The chemical problem at this site on the GyrI-like domain-containing protein from Succinivibrio is how to cover aromatic and aliphatic side chains that lie among charged ones. A binder has to shield the greasy surface from water while accommodating the lysines and acids around it.

Target sequence: MKVKFENVPNMKLAGFQTRASFDNASKFLPEFWKNCFSANLEKLYSNGYKAKDAFEEFLIKSRVGSFGCSVSVNENEFDYLICGEVSNDKVPDNLSVADIPSGLYAKVTCTGAVPESITSALNWIFKEYLPGNPEIEFRNAPVLEYYPQGDCFDLAYQCELWIPVTKK

Starting design, an 82-residue minibinder: MEVYSGFAIGLLLYIRDNFPGVELSKEEAEKLIEKAKKEKPEKFREISSAELDVWIIRDDGSVVYYFKEKGSDRVKAVIVER

Here is the predicted structure of the unmutated complex.
Amino acid sequence: MKVKFENVPNMKLAGFQTRASFDNASKFLPEFWKNCFSANLEKLYSNGYKAKDAFEEFLIKSRVGSFGCSVSVNENEFDYLICGEVSNDKVPDNLSVADIPSGLYAKVTCTGAVPESITSALNWIFKEYLPGNPEIEFRNAPVLEYYPQGDCFDLAYQCELWIPVTKK
Amino acid sequence: MEVYSGFAIGLLLYIRDNFPGVELSKEEAEKLIEKAKKEKPEKFREISSAELDVWIIRDDGSVVYYFKEKGSDRVKAVIVER
Repeated sequence: MKVKFENVPNMKLAGFQTRASFDNASKFLPEFWKNCFSANLEKLYSNGYKAKDAFEEFLIKSRVGSFGCSVSVNENEFDYLICGEVSNDKVPDNLSVADIPSGLYAKVTCTGAVPESITSALNWIFKEYLPGNPEIEFRNAPVLEYYPQGDCFDLAYQCELWIPVTKK
Repeated sequence: MEVYSGFAIGLLLYIRDNFPGVELSKEEAEKLIEKAKKEKPEKFREISSAELDVWIIRDDGSVVYYFKEKGSDRVKAVIVER
């Protein structure tokens, strides 16, 4: 498992938001992603597609779907965004915004086909790496999944898990 | 852990539900899957979630998906050209 520590500047993410519980997330979040693919994302990132209006143009420019963002609400629930990074454009009123404060991240490169590549990295960093680390610990900030464009079921695919951390 | 499988499983569910396919019996699908696994192991992937088993065989011009819901004896095969 390869980990890189970076101070990441303030990020503004925008996208589609839902509320989930840890009890139902394994069934609920796949459906949320499926619905986003059906409604918007599949066609927008198909070969040669041209945005029909400013809304679609925003989704494409921000690469909505390139990030998954988990924001803790309480011990049982979290907000989840299927989102992308906003530059300077006005965010459409029907999208949600997550402002990610600057800070230190453990960026884990997940090599291989999803979901195994990212779930293996998650298990490793939370169950082995962080508990055994004398210098750093989890920071209370959003957890990010980064899915670059490419064939996510290929052995050579790389996605990233961004874990907010801080020095002990 | 399964929170971070939503992207992949969601994409697979989208493919299952939005592409035409062929219904196979469990037995028919198992023969095709085992053959592909034996002949093209580097192009073969198996994904399992709480409710769905998926097998993916990747070729240069197409991808074949086999979808089986847990507890079912039916498999949907979908071919996607790329």

The structures and binding effects here come from a predictive model and are plausible estimates, not measurements. Each candidate mutates the baseline, the best binder design so far, and its mutations are kept only if it is predicted to do better.

By the model's reckoning, Ser5Glu+Phe7Leu+Glu42Ile+Arg45Tyr is a much weaker binder than the starting design. In the baseline, Phe7 on the binder's first helix lies against target Trp33, Phe37, Val114, Tyr147 and Cys152, and binder Ser5 touches target Pro115. A smaller side chain at 7 and a new charge at 5 could both be costly, but the candidate has no reliable pose to inspect.

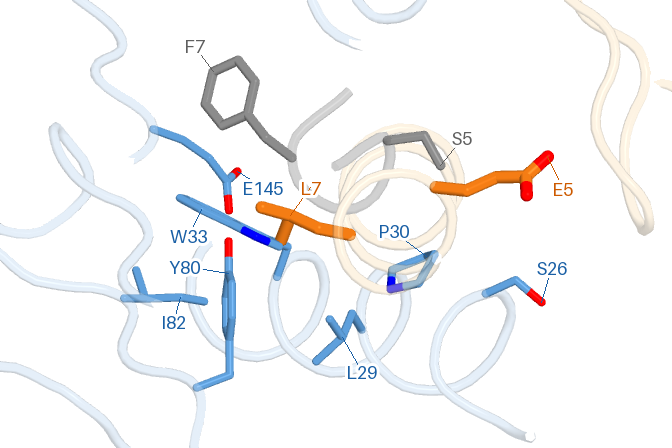
Phe7Leu and Ser5Glu laid onto the earlier pose near target Leu29, Trp33 and Glu145, with old side chains gray, new ones orange and target residues blue. Dashes in these pictures mark polar contacts in a single prediction; the text follows the consensus of the predictions, so the two can differ.

Phe7Arg+Glu51Leu on the target: probable severe impairment. The candidate puts a charge among the target's aromatic rings and removes binder Glu51's salt bridge to target Lys27. The model cannot place it with confidence, so neither mutation can be singled out.

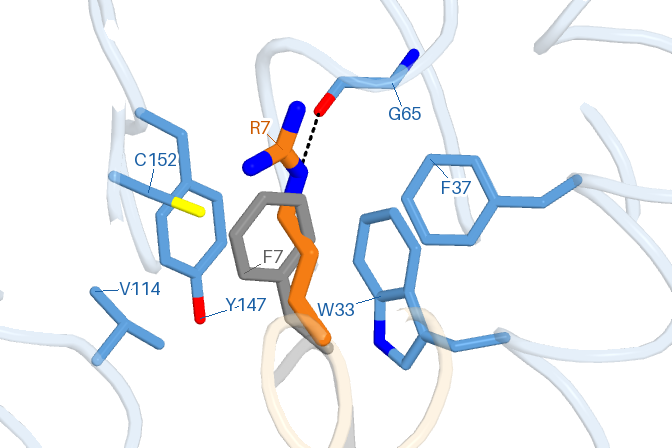
Phe7Arg with target Trp33, Phe37 and Tyr147.

Under Met1Trp+Tyr4Arg+Asp17Ser+Ile56Met, interaction is predicted to be strongly disfavoured. The binder docks differently. Its residue 4 leaves target Leu122, Val143, Glu145 and Leu161 for Phe153, while residue 56 leaves Phe153 for Phe126 and Lys127. Serine at 17 also gives up the salt bridge to target Lys34.

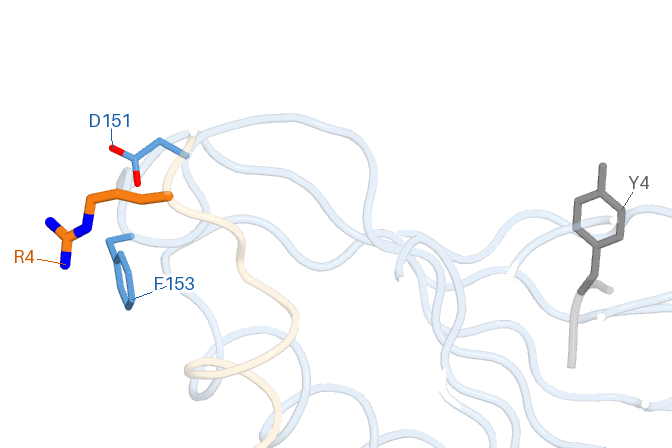
Tyr4Arg with target Asp151 and Phe153, the old binder laid onto the new pose.

The model rates Ser5Asp+Ala8Val+Tyr14Leu+Arg45Gln far below the baseline, and its placement is uncertain. Binder Ala8 ordinarily sits against target Val114 and Pro115, where valine may be crowded. Leucine at 14 may be too short to cover target Phe37, Ser38 and Glu42 as tyrosine does.

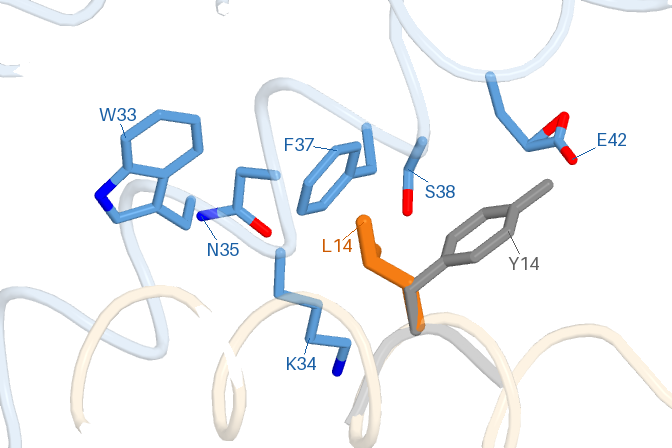
Tyr14Leu laid onto the earlier pose, with target Phe37, Ser38 and Glu42.

Arg45His+Ile47Val+Arg58His on the target: probable improvement. All three lie on binder strands. Where Arg45 only packs, His45 hydrogen-bonds to target Glu116 and the Val114 backbone. His58 trades a salt bridge to target Asp151 for a hydrogen bond and stays on Phe153. Val47 keeps target Pro115 but leaves Phe153, which binder His45 and Tyr65 now touch. Compact polar rings may suit these loops, though the credit is shared. This becomes the baseline.

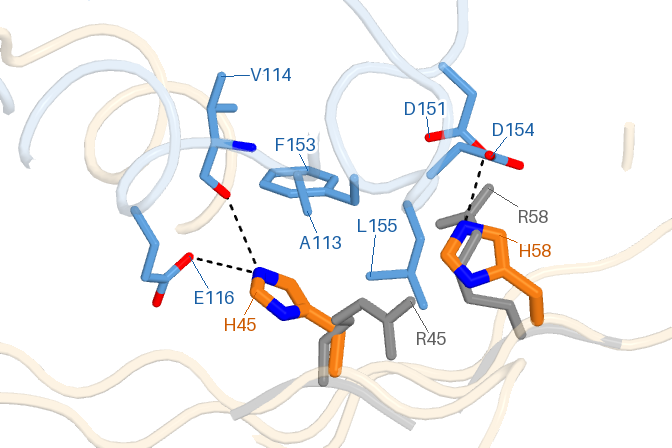
Arg45His and Arg58His with target Val114, Glu116, Asp151 and Phe153.

Under Phe7Arg+Phe19Lys+Glu51Leu+Phe67Ile, interaction is expected to be favoured, and all four carry forward. Arg7 retains target Trp33, Phe37 and Tyr147, plausibly because its long chain and flat cation suit aromatic faces. Leu51 replaces the salt bridge with packing on target Lys27 and Pro30. Lys19 only grazes the target, and Ile67 makes no lasting contact. Binder Met1 gains target Ser70 and Ser72, while His45 loses its backbone bond. Phe7Arg+Glu51Leu fares badly on the starting design, so its effect evidently depends on the accompanying mutations.

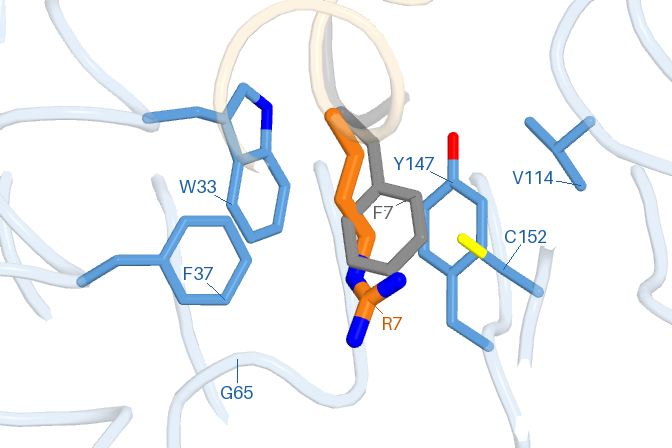
Phe7Arg with target Trp33, Phe37, Val114 and Tyr147.

By the model's reckoning, Val3Ala+Leu13Tyr binds far more weakly than this baseline. Binder Val3 rests on target Leu122 and Val143, whereas alanine just brushes Leu122, and nearby binder Met1 loses target Phe22, Ser70 and Ser72. Tyr13 adds target Glu31 to leucine's Pro30 and Lys34, apparently without making up for the loosened N-terminus.

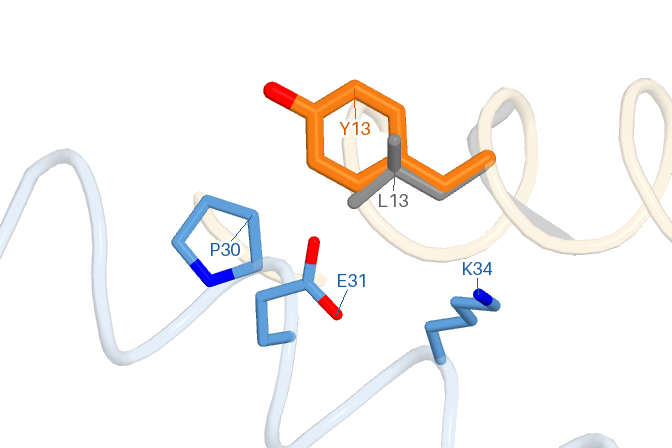
Leu13Tyr with target Pro30, Glu31 and Lys34.

Tyr4Phe+Glu42Lys on the target: probable impairment. In the current baseline, binder Tyr4 lies along target Ala25, Ser26, Leu29 and Pro30, and phenylalanine keeps only Ala25. Binder position 42 hardly meets the target with either charge. The hydroxyl may therefore help seat the ring, although it is not tested alone.

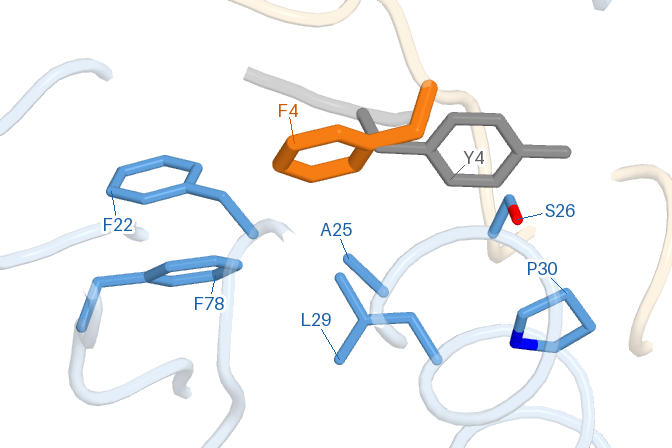
Tyr4Phe with target Ala25, Ser26, Leu29 and Pro30.

Under Val3Leu+Leu13Phe, interaction is predicted to be disfavoured. Leu3 reaches target Phe126 as well as valine's partners, but binder Met1 loses target Ser70 and Ser72, and binder Tyr4 loses Leu29. Phe13 keeps target Lys34 and lets go of Pro30. Extra reach at one position seems to unsettle its neighbours.

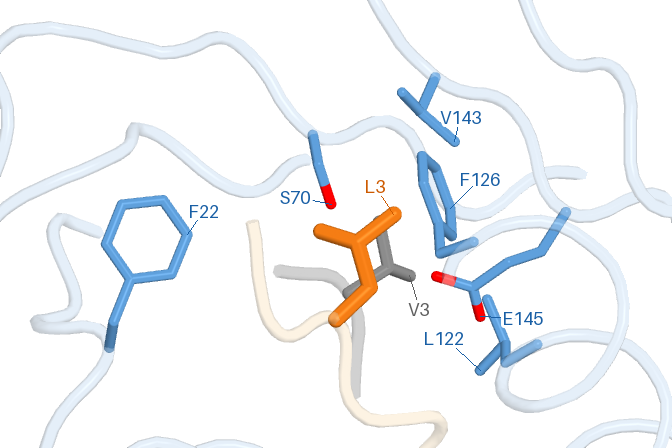
Val3Leu with target Leu122, Phe126 and Val143.

The model makes Tyr14Asn+Val47Tyr+Tyr65Trp a much weaker binder than the baseline. Asn14 hydrogen-bonds to target Glu42 but loses Ser38. Tyr47 leaves target Pro115 for Ala113 and Phe153, where Trp65 also sits. The pose shifts and N-terminal contacts drop away, perhaps because the larger rings need more room.

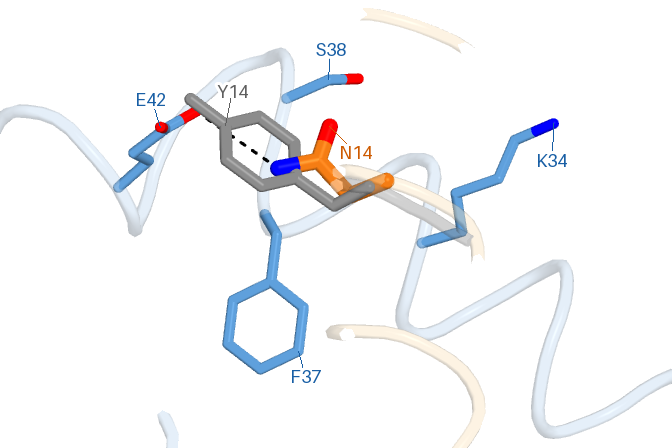
Tyr14Asn with target Phe37, Ser38 and Glu42.

Tyr4Trp+Ile9Val+Asn18Gln on the target: probable large impairment. Trp4 loses target Pro30 and binder Met1 loses Ser70, while Val9 and Gln18 keep their predecessors' contacts. Binder Arg7 even gains a hydrogen bond to the target's Gly65 backbone. These modest changes do not explain so large a drop.

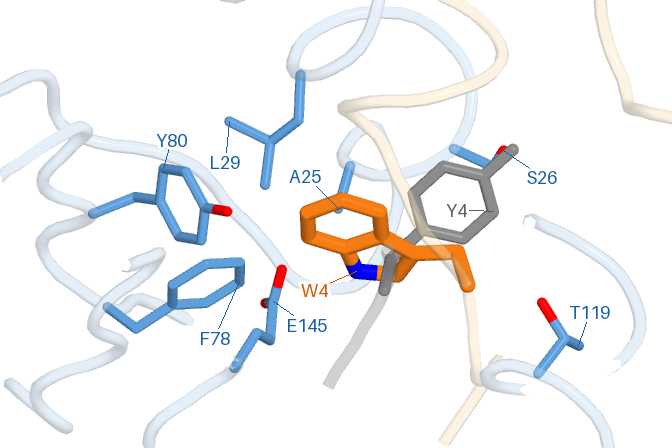
Tyr4Trp with target Ala25, Ser26 and Leu29.

Under Met1Tyr+Val3Ser+Gly6Phe+His58Trp, interaction is expected to be strongly disfavoured. Binder Met1 nestles among target Phe22, Ser70, Val71, Ser72 and Phe138. Tyr1 abandons them, and Ser3 leaves target Leu122 and Val143. Phe6 takes up target Ala25 and Leu29 as binder Tyr4 loses them, suggesting competition for space. Trp58 lacks the hydrogen bond that the baseline's His58 now makes to the target's Phe153 backbone.

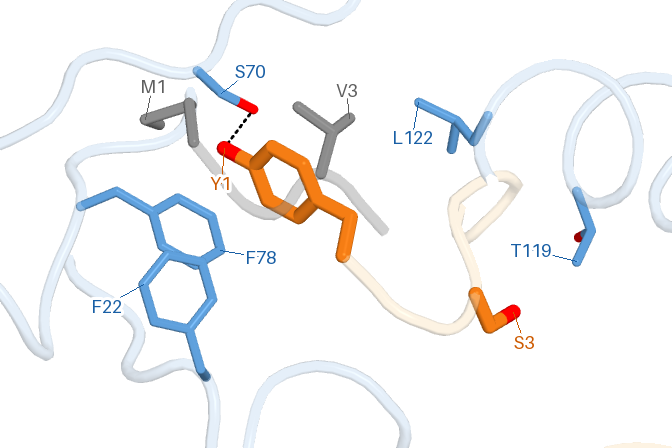
Met1Tyr and Val3Ser with target Phe22, Ser70 and Leu122, the old binder laid onto the new pose.

By the model's reckoning, Arg7Val+Leu12Met+Ile56Leu is a far weaker binder than the baseline. Val7 no longer reaches target Phe37, and binder residues 12 and 56 both move from target Phe153 to Pro115. The mutations at 12 and 56 look conservative, but shape probably matters as much as hydrophobicity around that ring.

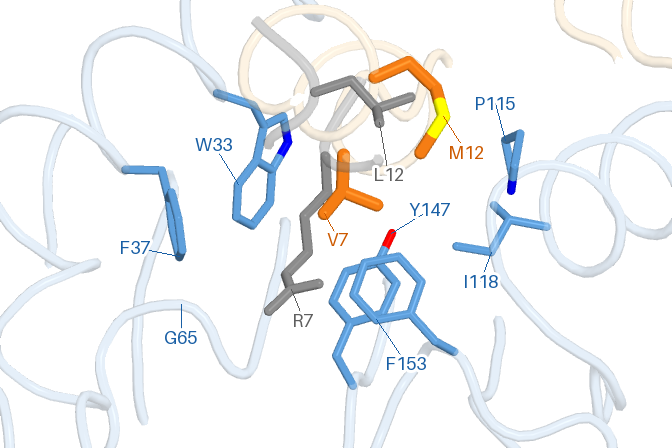
Arg7Val and Leu12Met with target Phe37, Pro115 and Phe153.

Glu2Ala+Ile9Phe+His58Ile on the target: probable severe impairment. Isoleucine's side chain cannot hydrogen-bond, and binder residue 58 moves from target Phe153 to Leu155. Ala2 stays marginal. Phe9 adds target Pro115, but binder Ala8 loses Phe153 and binder His45 loses Ala113, so the new packing may come at the expense of the old.

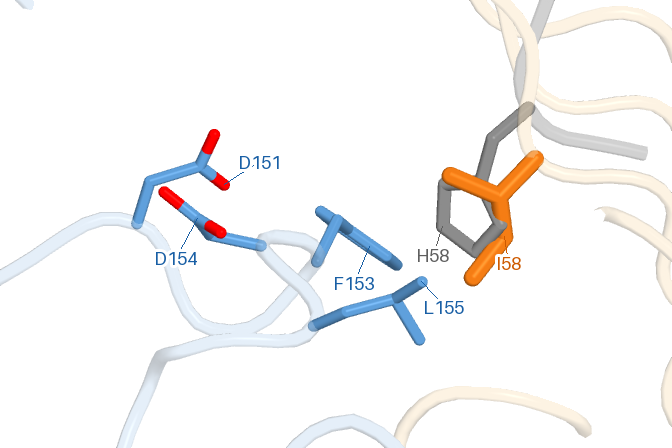
His58Ile with target Asp151, Phe153 and Leu155.

Under Ser48Asp+Asp60Asn, interaction is predicted to be favoured, and the pair enters the baseline. Asp48 only skims target Glu116, and Asn60 has no stable target contact. Binder His45 gains packing on Glu116. The benefit may be indirect, since the mutated residues' contacts do not account for it.

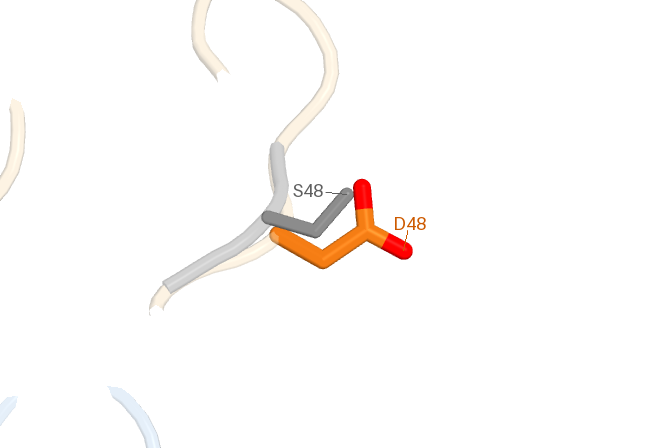
Ser48Asp, with no target residue close enough to be drawn.

The model rates Ile56His+Tyr65Asn a much weaker binder than the baseline. Both original side chains lie against target Phe153. His56 stays there but is more polar, and Asn65 falls out of contact, probably leaving the ring less well covered. Binder Met1 also loses target Ser70, Ser72 and Phe138.

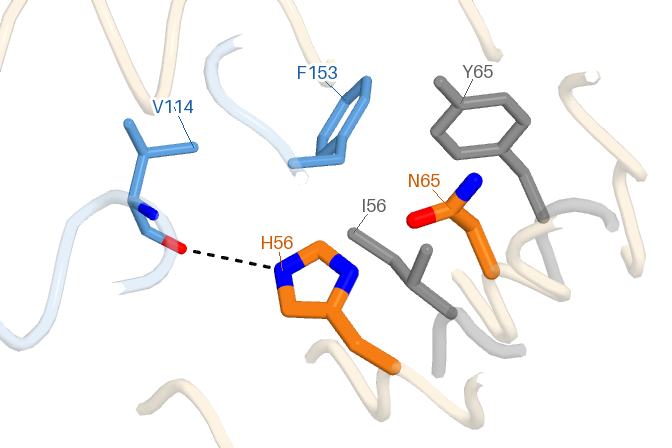
Ile56His and Tyr65Asn with target Val114 and Phe153.

Leu13Trp+Glu46Asp+Ala50Tyr on the target: probable large impairment. Trp13 adds target Glu31, Tyr50 moves from target Lys27 to Ser26, and Asp46 remains peripheral. Binder Met1 and Glu2 lose target Ser72 and Phe22 respectively. Every candidate with a ring at 13 does worse, which hints that leucine fits better, though each carries other mutations.

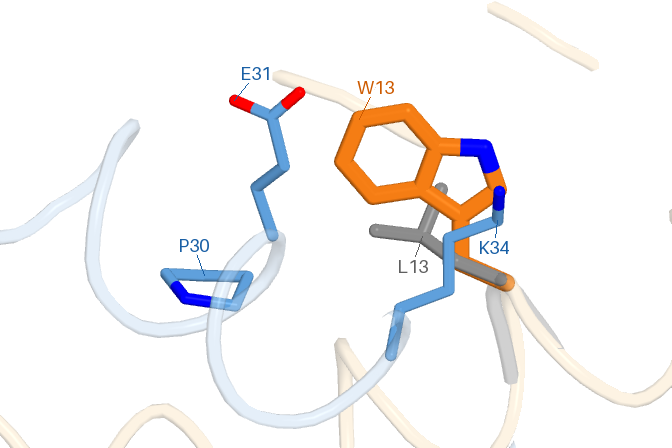
Leu13Trp with target Pro30, Glu31 and Lys34.

The best design overall is the Ser48Asp+Asp60Asn candidate, which also carries Arg45His+Ile47Val+Arg58His and Phe7Arg+Phe19Lys+Glu51Leu+Phe67Ile. It is predicted to bind far better than the start, with a confidently modelled interface.

Final sequence: MEVYSGRAIGLLLYIRDNKPGVELSKEEAEKLIEKAKKEKPEKFHEVDSALLDVWIIHDNGSVVYYIKEKGSDRVKAVIVER

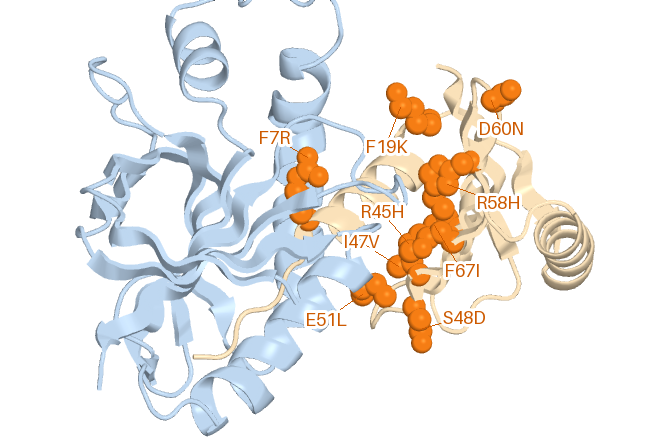
The final complex, with the target pale blue, the binder pale orange and side chains that differ from the start as orange spheres.

With the caveat that no mutation is tested alone, the predictions favor a closely fitted binder N-terminus: flexible Met1 by target Ser70 to Ser72 and Phe138, compact Val3 on Leu122 and Val143, and Tyr4 along Ala25, Ser26, Leu29 and Pro30. On the binder's first helix, they favor a long side chain at 7 against target Trp33, Phe37 and Tyr147, with arginine working in the right context. Leucine at 13, tyrosine at 14 and an acid at 17 meet the target's Pro30, Phe37 and Lys34 respectively.

Around target Phe153, the preferred designs keep a hydrophobic collar of binder Ala8, Leu11, Leu12, Ile56 and Tyr65, with a small Val47 on nearby Pro115. Binder histidines at 45 and 58 supply hydrogen bonds to target Glu116 and the Phe153 backbone. The predictions argue against resizing binder residues 1, 3 and 4, putting large rings at 6, 9, 13 or 47, making the collar polar, or accepting a new contact that displaces established ones.